A binder for this site on Gp42, from Mycobacterium avium, had to handle two kinds of chemistry at once. Hydrophobic side chains, mostly on helices, lay beside an arginine and several acids. Covering the greasy surface could release ordered water, but any charge buried along the way would need a partner.

Target sequence: MCRPTLCWNADNVAMLMEFRDIRNRAALAKAINWPRTTVYRSFNEDWSGRVRMEVLVAMSVTFDVPIGWLVLDPQER

Starting binder, a 119-residue nanobody: EVQLQESGGGLVQAGGSLRLSCAASGRIFGVVYMGWFRQAPGKEREFVAEIRWRDGSTYYADSVKGRFTISRDNAKNTVYLQMNSLKPEDTAVYYCAALDLFSEDGSYWGQGTQVTVSS

Predicted complex (target, then binder):
């Protein structure tokens, strides 16, 4: 079964990372308490990539932002 | 849209203090974080301090911890940066910034205010 892949809103994520003083994916992994390998599979270096649900939830909880703000809306982009 | 206006910058001797203000106006209901960044000539812009709008919790860059205090006045939609024990390396243009859920660009930035610390 094929279905659309949910992708990160790279611009919004990059802005959030700047505000939280998070310089790279390794630092993000520490901040959200997930293994580097999990984060690297979800994020490219430019904060684009395919959303993994565990990473999405952790980012929303850790950074107090809605999950919808972190992702590209498939109907709009 | 949100408009940010910084004030309070200036020239001060090392060891002195300054208080920066950032007044926010317009549609602020989507703001999640407000904070301060700074940029010295020839250097990248760096994070200084932030306050989370929902609960007022604060976070500081290591270089300013214990010397700078961020606070807010919700009635005036204003964020303050109290800068104590200033050092020449604190010399920079200080920018107020807000992370906003409804901005097309994700954030709003002030024009900047110059802080110069003489030895």
């Amino acid at each position: 079964m094929c279905r659309p892949t949910l992708c990160w809103n790279a611009d919004n994520v990059a802005m959030l990372m700047e505000f939280r003083d998070i310089r790279n994916r390794a630092a993000l992994a520490k901040a959200i308490n997930w293994p580097r390998t999990t984060v690297y599979r979800s994020f490219n270096e430019d904060w684009s990539g395919r959303v993994r649900m565990e990473v999405l939830v952790a980012m929303s909880v850790t950074f107090d932002v809605p999950i919808g703000w972190l992702v590209l809306d498939p109907q709009e982009r | 849209e949100v408009q940010l206006q910084e004030s309070g910058g200036g020239l001060v001797q090392a060891g002195g203090s300054l208080r920066l203000s950032c007044a926010a106006s317009g549609r602020i209901f989507g703001v999640v974080y407000m904070g301060w960044f700074r940029q010295a000539p020839g250097k990248e812009r760096e994070f200084v301090a932030e306050i989370r709008w929902r609960d007022g919790s604060t976070y500081y860059a290591d270089s300013v911890k214990g010397r700078f205090t961020i606070s807010r006045d919700n009635a005036k939609n204003t964020v303050y940066l109290q800068m104590n024990s200033l050092k020449p390396e604190d010399t920079a243009v200080y920018y107020c910034a807000a992370l906003d859920l409804f901005s097309e660009d994700g954030s709003y930035w002030g024009q900047g205010t110059q802080v110069t610390v003489s030895s």

All structures and binding changes were computed rather than measured, reflecting how a model rated each variant's interface. Residues are numbered sequentially along each chain, not by an antibody scheme.

At the start, the nanobody's framework and third binding loop, CDR3, covered the target's M15, L16, F19, P66 and W69. Binder residues R45, E50 and R54 formed salt bridges with target E18, R20 and D64, respectively. Each step mutated the incumbent, the best design so far.

## Step 1: Three loops

Y33T+R54E+L99W+L101Y was predicted to weaken binding greatly. The variant could not be placed reliably on the target, so its contacts were unknown. Binder Y33 had hydrogen-bonded to target R20 and the F63 backbone, while both leucines had covered target W69. Reversing the charge that faced target D64 was a plausible problem, but blame could not be divided. The starting design stayed.

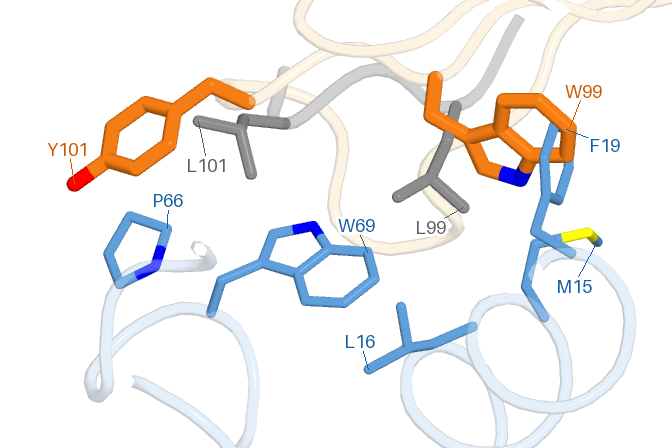
L99W and L101Y laid onto the earlier pose, with old side chains gray, new ones orange and target M15, L16, F19, P66 and W69 blue. Each close-up shows one of several predicted models, with close polar atoms joined by dashes; only those that persist from model to model count as bonds in the text.

## Step 2: Position 105

The calculation favored D105N, which became the incumbent. This CDR3 residue only grazed target M15, both before and after losing its negative charge. The contacts did not explain the gain.

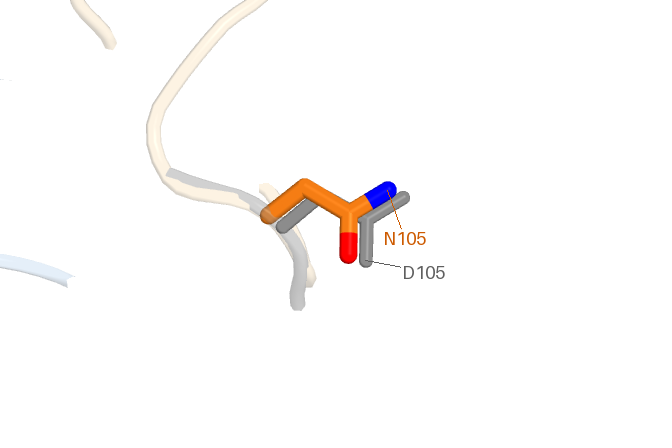
D105N, with no target residue close enough to draw.

## Step 3: Positions 32 and 50

V32H+E50Y was computed to be unfavorable and was dropped. In CDR1, histidine reached target D64 and hydrogen-bonded to its backbone, where valine had hardly made contact. In CDR2, tyrosine gave up the salt bridge to target R20 for a hydrogen bond and packing against R20 and F19. Other contacts shifted, with binder R52 leaving target D64 and binder S107 leaving target F19. New contacts at both mutated sites did not add up to a better prediction.

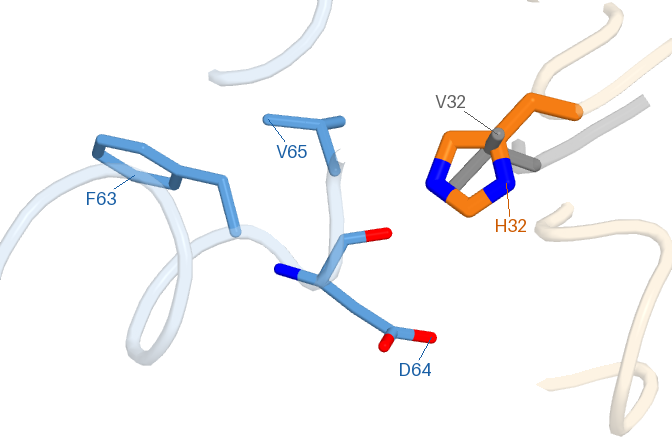
V32H beside target F63, D64 and V65.

## Step 4: Positions 33, 52, 54 and 101

Predicted affinity fell sharply with Y33T+R52Y+R54Y+L101I, and no dependable pose emerged. The variant removed both CDR2 arginines that had met target D64, along with the ring lying against target F19 and R20. Either loss could have mattered, and the incumbent stood.

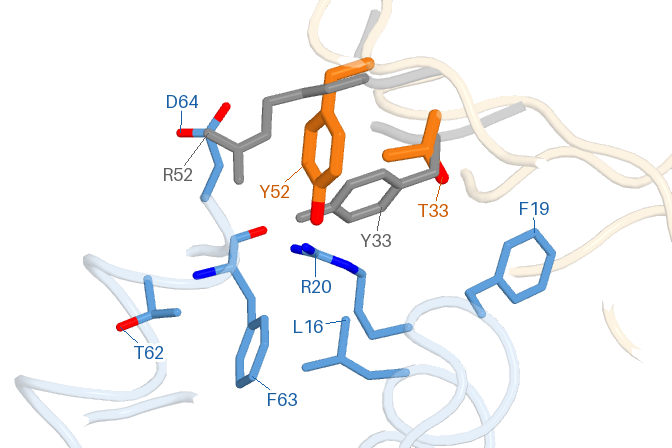
R52Y and Y33T laid onto the earlier pose, near target F19, R20, F63 and D64.

## Step 5: Position 32

V32R was expected to give a weaker binder and was not kept. Arginine formed a salt bridge with target D64 and a hydrogen bond to its backbone, but binder S107 lost its packing on target F19, as in step 3. That distant loss may have outweighed the new charge pair.

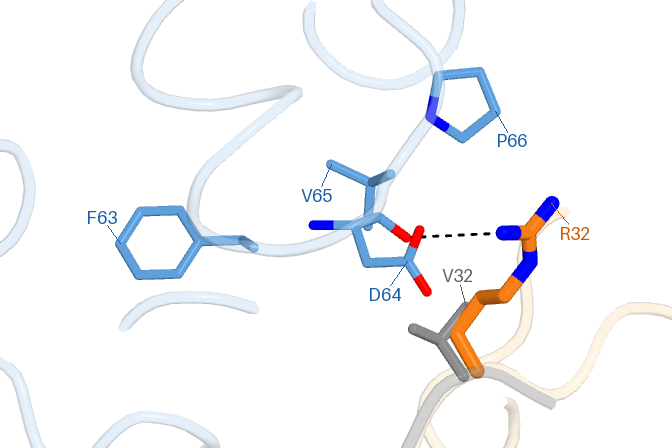
V32R beside target F63, D64, V65 and P66.

## Step 6: Position 54

R54L was strongly disfavored by the calculation and discarded. Leucine could not reproduce the salt bridge to target D64, and the complex had no convincing arrangement. As a single mutation, it suggested that R54 was an anchor whose loss might also have sufficed to sink steps 1 and 4.

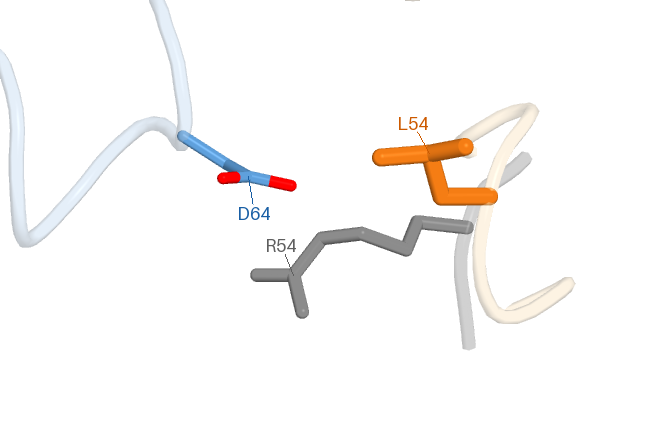
R54L beside target D64.

## Step 7: Positions 54 and 101

R54Y+L101E was computed to be highly unfavorable, leaving the pose uncertain and the incumbent in place. Tyrosine removed the positive charge facing target D64, while glutamate put an acid where leucine had covered target P66 and W69. Burying a charge against nonpolar rings is usually costly, though losing R54 could have been enough.

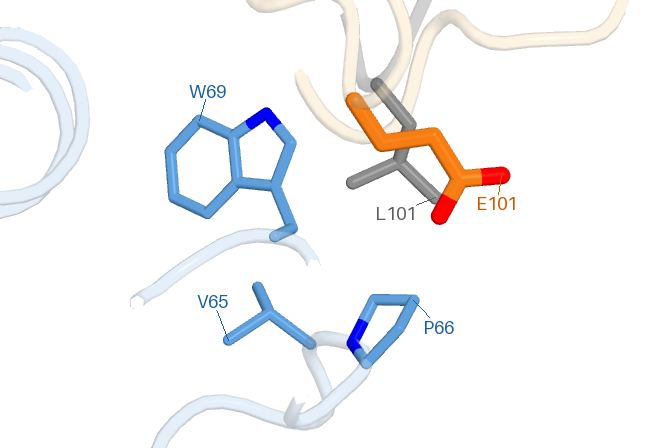
L101E beside target V65, P66 and W69.

## Step 8: Position 107

S107A was predicted to strengthen binding and joined D105N in the incumbent. Like serine, alanine packed in CDR3 against target M15 and F19, and binder W109 now reached M15 too. Removing a hydroxyl probably suited this greasy patch, since a polar group pays for shedding water unless it finds another partner.

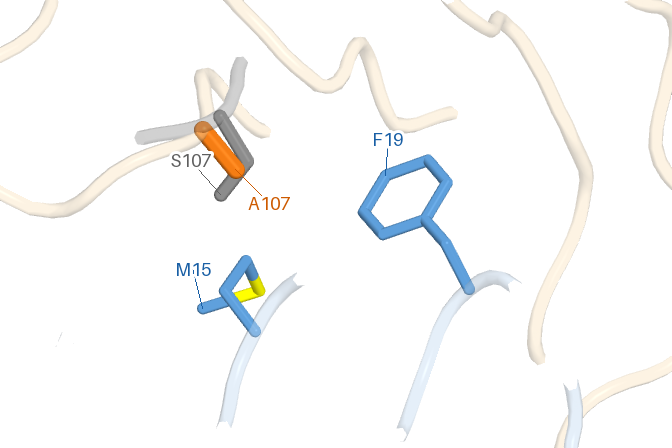
S107A beside target M15 and F19.

## Step 9: Position 105

N105S left predicted affinity essentially unchanged, so asparagine stayed. Both side chains merely brushed target N12 and M15, consistent with a peripheral site that accepted either small, neutral residue.

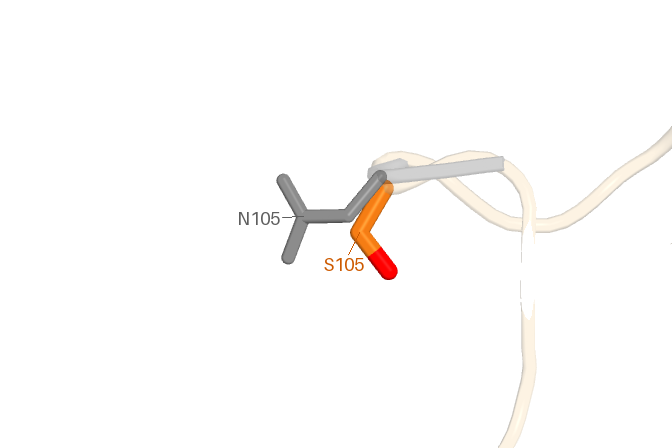
N105S, with no target residue within drawing range.

## Step 10: Position 32

V32R, now alongside A107, was computed to be neutral and was not adopted. Arginine hydrogen-bonded to the target's D64 backbone without a salt bridge, and binder R54 added packing on D64. This time position 107 kept its hold on target F19, which may explain why the earlier penalty disappeared.

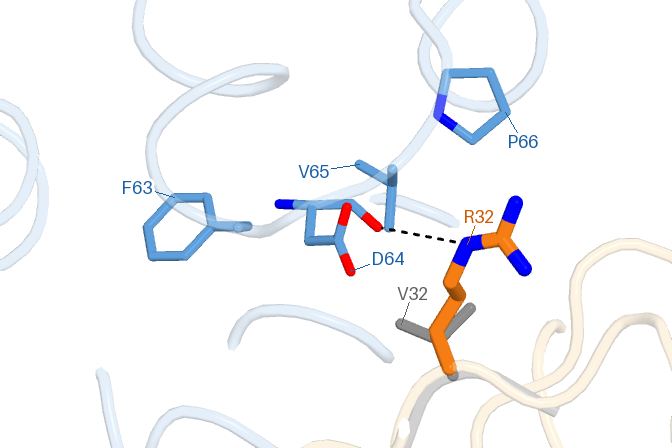
V32R near target F63, D64, V65 and P66.

## Step 11: Positions 33, 52, 54 and 101

Y33H+R52L+R54K+L101I was expected to be a much weaker binder and was rejected. Histidine retained a ring, lysine a charge and isoleucine a hydrophobic chain, while leucine replaced an arginine lying against target D64. Despite those resemblances, no trustworthy pose was found, and no single cause could be isolated.

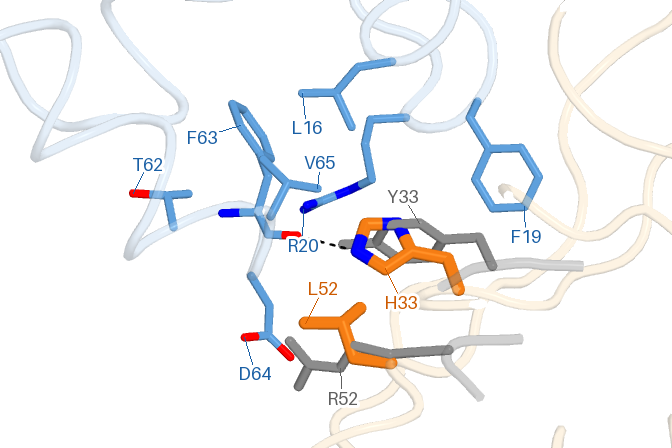
Y33H and R52L near target F19, R20, T62, F63 and D64.

## Step 12: Positions 33 and 54

With Y33F+R54K, predicted affinity dropped steeply, and the incumbent remained. Phenylalanine lacked the hydroxyl available for bonding to target R20 and the F63 backbone. Lysine offered target D64 less reach and fewer hydrogen-bond donors than arginine. The model could not settle on a pose, suggesting that at least one of these seemingly conservative swaps removed something important.

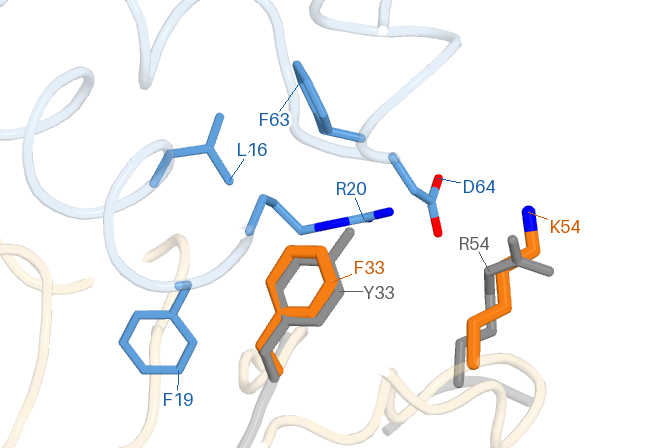
Y33F and R54K near target F19, R20, F63 and D64.

## Step 13: Position 35

The calculation heavily disfavored G35H, which was set aside. Glycine had sat at the end of CDR1, just touching target F19, and the variant had no reliable placement. A histidine ring probably crowded the space that F19 occupied.

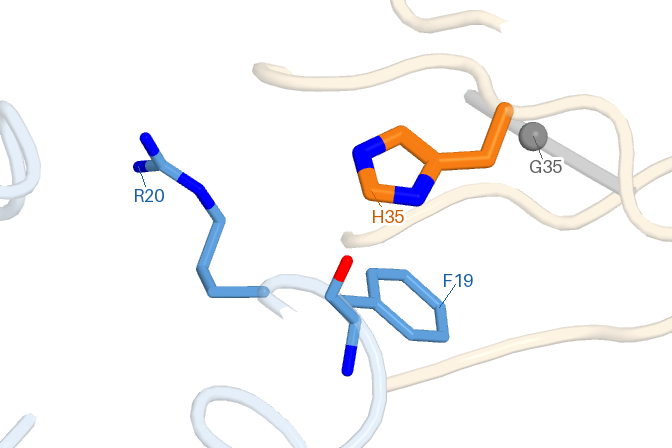
G35H beside target F19 and R20.

## Step 14: Position 33

Y33R was predicted to weaken binding severely and was not retained. It replaced the aromatic partner of target F19 and R20 with a positive charge that might repel R20. The pose was again unresolved, but this single mutation supported an important role for the tyrosine.

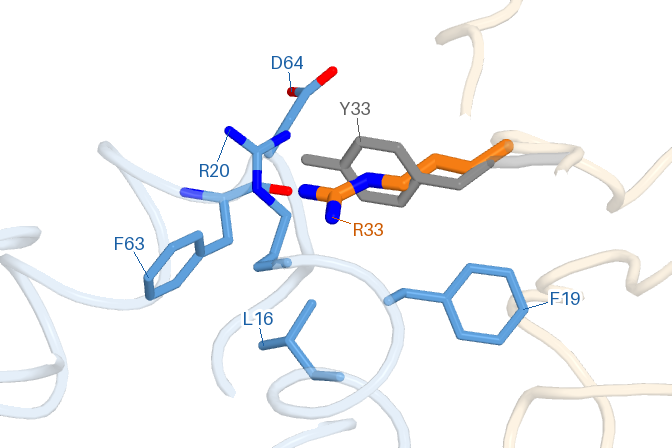
Y33R laid onto the earlier pose, near target L16, F19, R20, F63 and D64.

## Step 15: Positions 101 and 105

L101P+N105S was computed to be favorable and became the incumbent. Proline kept leucine's contacts with target P66 and W69 and added V65, while serine remained peripheral. Binder V32, Y33 and F102 gained packing on target D64, F63 and P66, respectively. In exchange, binder Y33 and F47 eased off target F19, and binder L99 left target L16.

Because N105S alone had been neutral on the same background, proline was the likely source of the gain. Its compact ring may have fitted the nonpolar surface while stiffening CDR3.

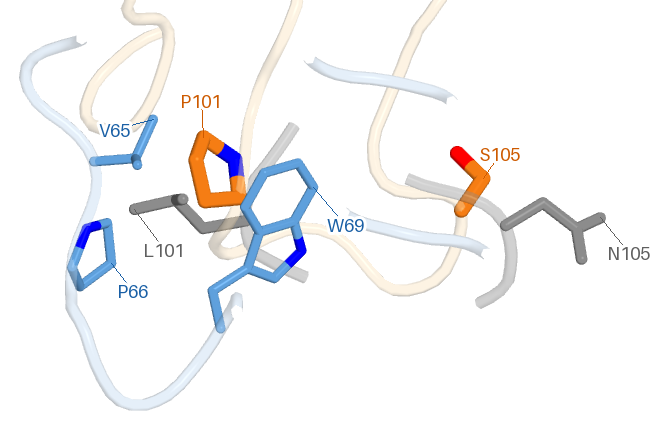
The L101P+N105S variant beside target V65, P66 and W69.

## Step 16: Position 32

V32R made no appreciable difference to predicted binding, so valine stayed. Valine already packed against target D64, and arginine added a salt bridge and a backbone hydrogen bond. The cost of desolvating and immobilizing its long side chain may have cancelled their benefit.

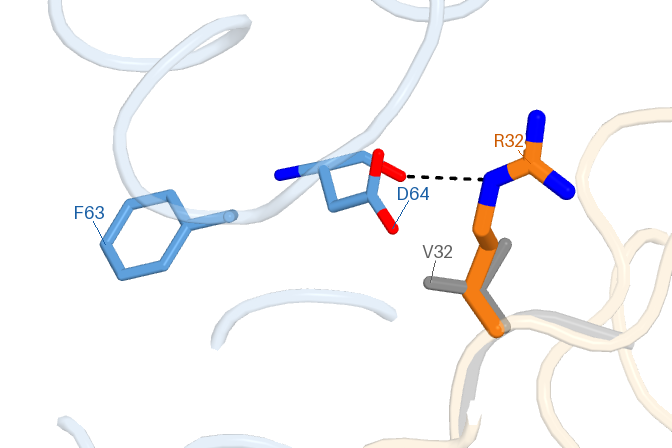
V32R beside target F63 and D64.

## Step 17: Position 59

The calculation was indifferent to Y59Q, and tyrosine was kept. Its packing on target R20 gave way to glutamine's hydrogen bonds with that residue's side chain and backbone, while binder E50 added packing on R20. This CDR2 position apparently tolerated either kind of contact.

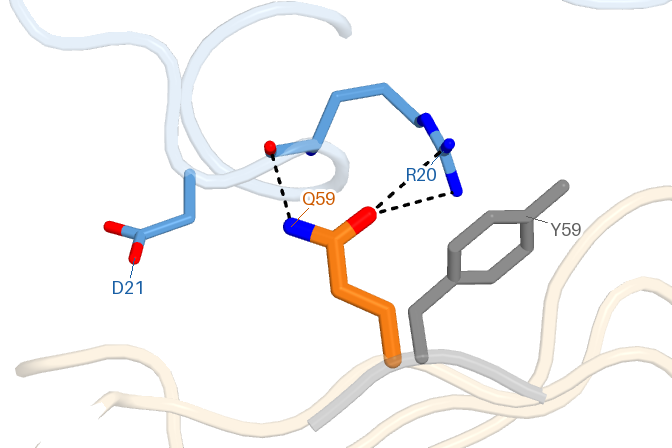
Y59Q beside target R20 and D21.

## Step 18: Positions 29, 32, 50 and 104

Predicted affinity rose with F29S+V32R+E50V+E104P, and all four mutations were carried forward. R32 engaged target D64 as in step 16. V50 surrendered the salt bridge to target R20 and only skimmed F19, while binder Y33 gained a hydrogen bond to R20 and binder F47 returned to F19. Positions 29 and 104 had no persistent target contact before or after.

V32R alone had been neutral, so the gain apparently needed at least one companion mutation, though which was unknown. The E50 salt bridge was dispensable in this combination.

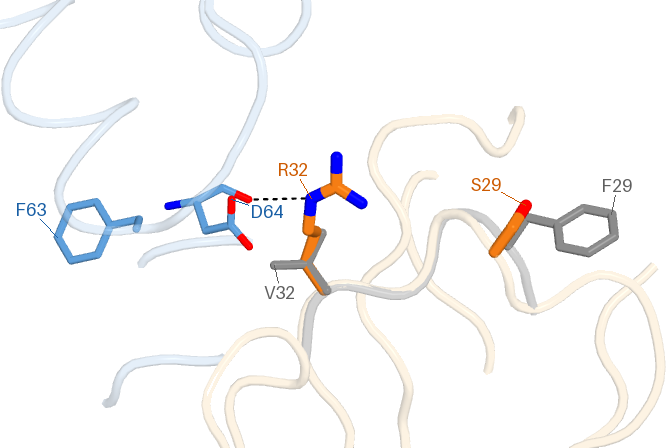
V32R and F29S, with target F63 and D64.

## Step 19: CDR1 and CDR3

R32Y+A98Y+P101E+G106F was strongly disfavored by the calculation and was dropped. Y32 traded polar bonds with target D64 for packing along D64, V65 and P66, and F106 covered target M15, F19 and W69. Y98 found no lasting partner, while E101 lost proline's packing and scarcely reached target P66. The binder shifted, pulling its Y33 away from target R20. The added aromatic contacts did not appear to compensate for these losses.

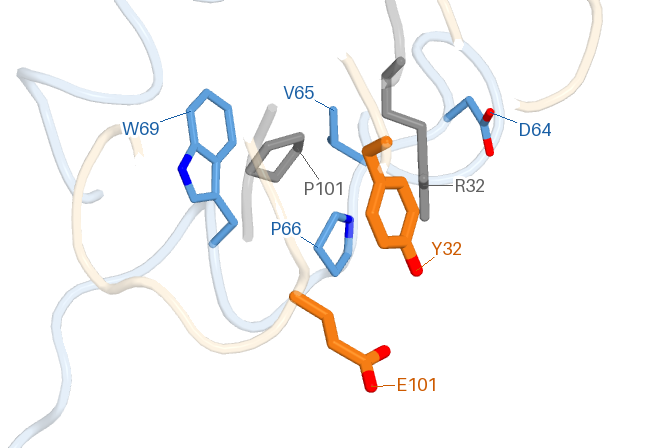
R32Y and P101E beside target D64, V65, P66 and W69.

## What the target wanted

The best design came from step 18 and differed from the start by F29S+V32R+E50V+L101P+E104P+D105S+S107A. It was expected to be a much stronger binder, with a confidently modelled interface.

Final sequence: EVQLQESGGGLVQAGGSLRLSCAASGRISGVRYMGWFRQAPGKEREFVAVIRWRDGSTYYADSVKGRFTISRDNAKNTVYLQMNSLKPEDTAVYYCAALDPFSPSGAYWGQGTQVTVSS

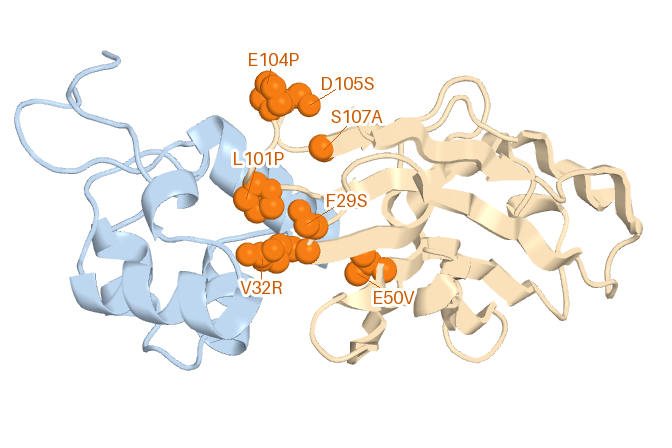
The final complex, with the target pale blue, the binder pale orange and side chains that differ from the start as orange spheres.

The predictions favored keeping two binder anchors: Y33, against target R20 and F63, and R54, paired with target D64. Every variant that replaced either was predicted to bind far more weakly. Arginine at binder position 32 also engaged D64, but brought no computed gain alone.

Over the hydrophobic surface, the predictions favored compact nonpolar side chains, with binder A107 against target M15 and F19 and binder P101 against target V65, P66 and W69. Binder F37, F47, A97, L99 and F102 completed that cover, and binder R45 paired with target E18, although none of these was tested individually.

The calculations argued against bulk at binder position 35, a positive charge at 33 and loss of the arginine at 54. Less directly, they also argued against an acid at 101. Extra contacts alone were a poor guide, and the favored designs preserved both anchors while refining the fit around them.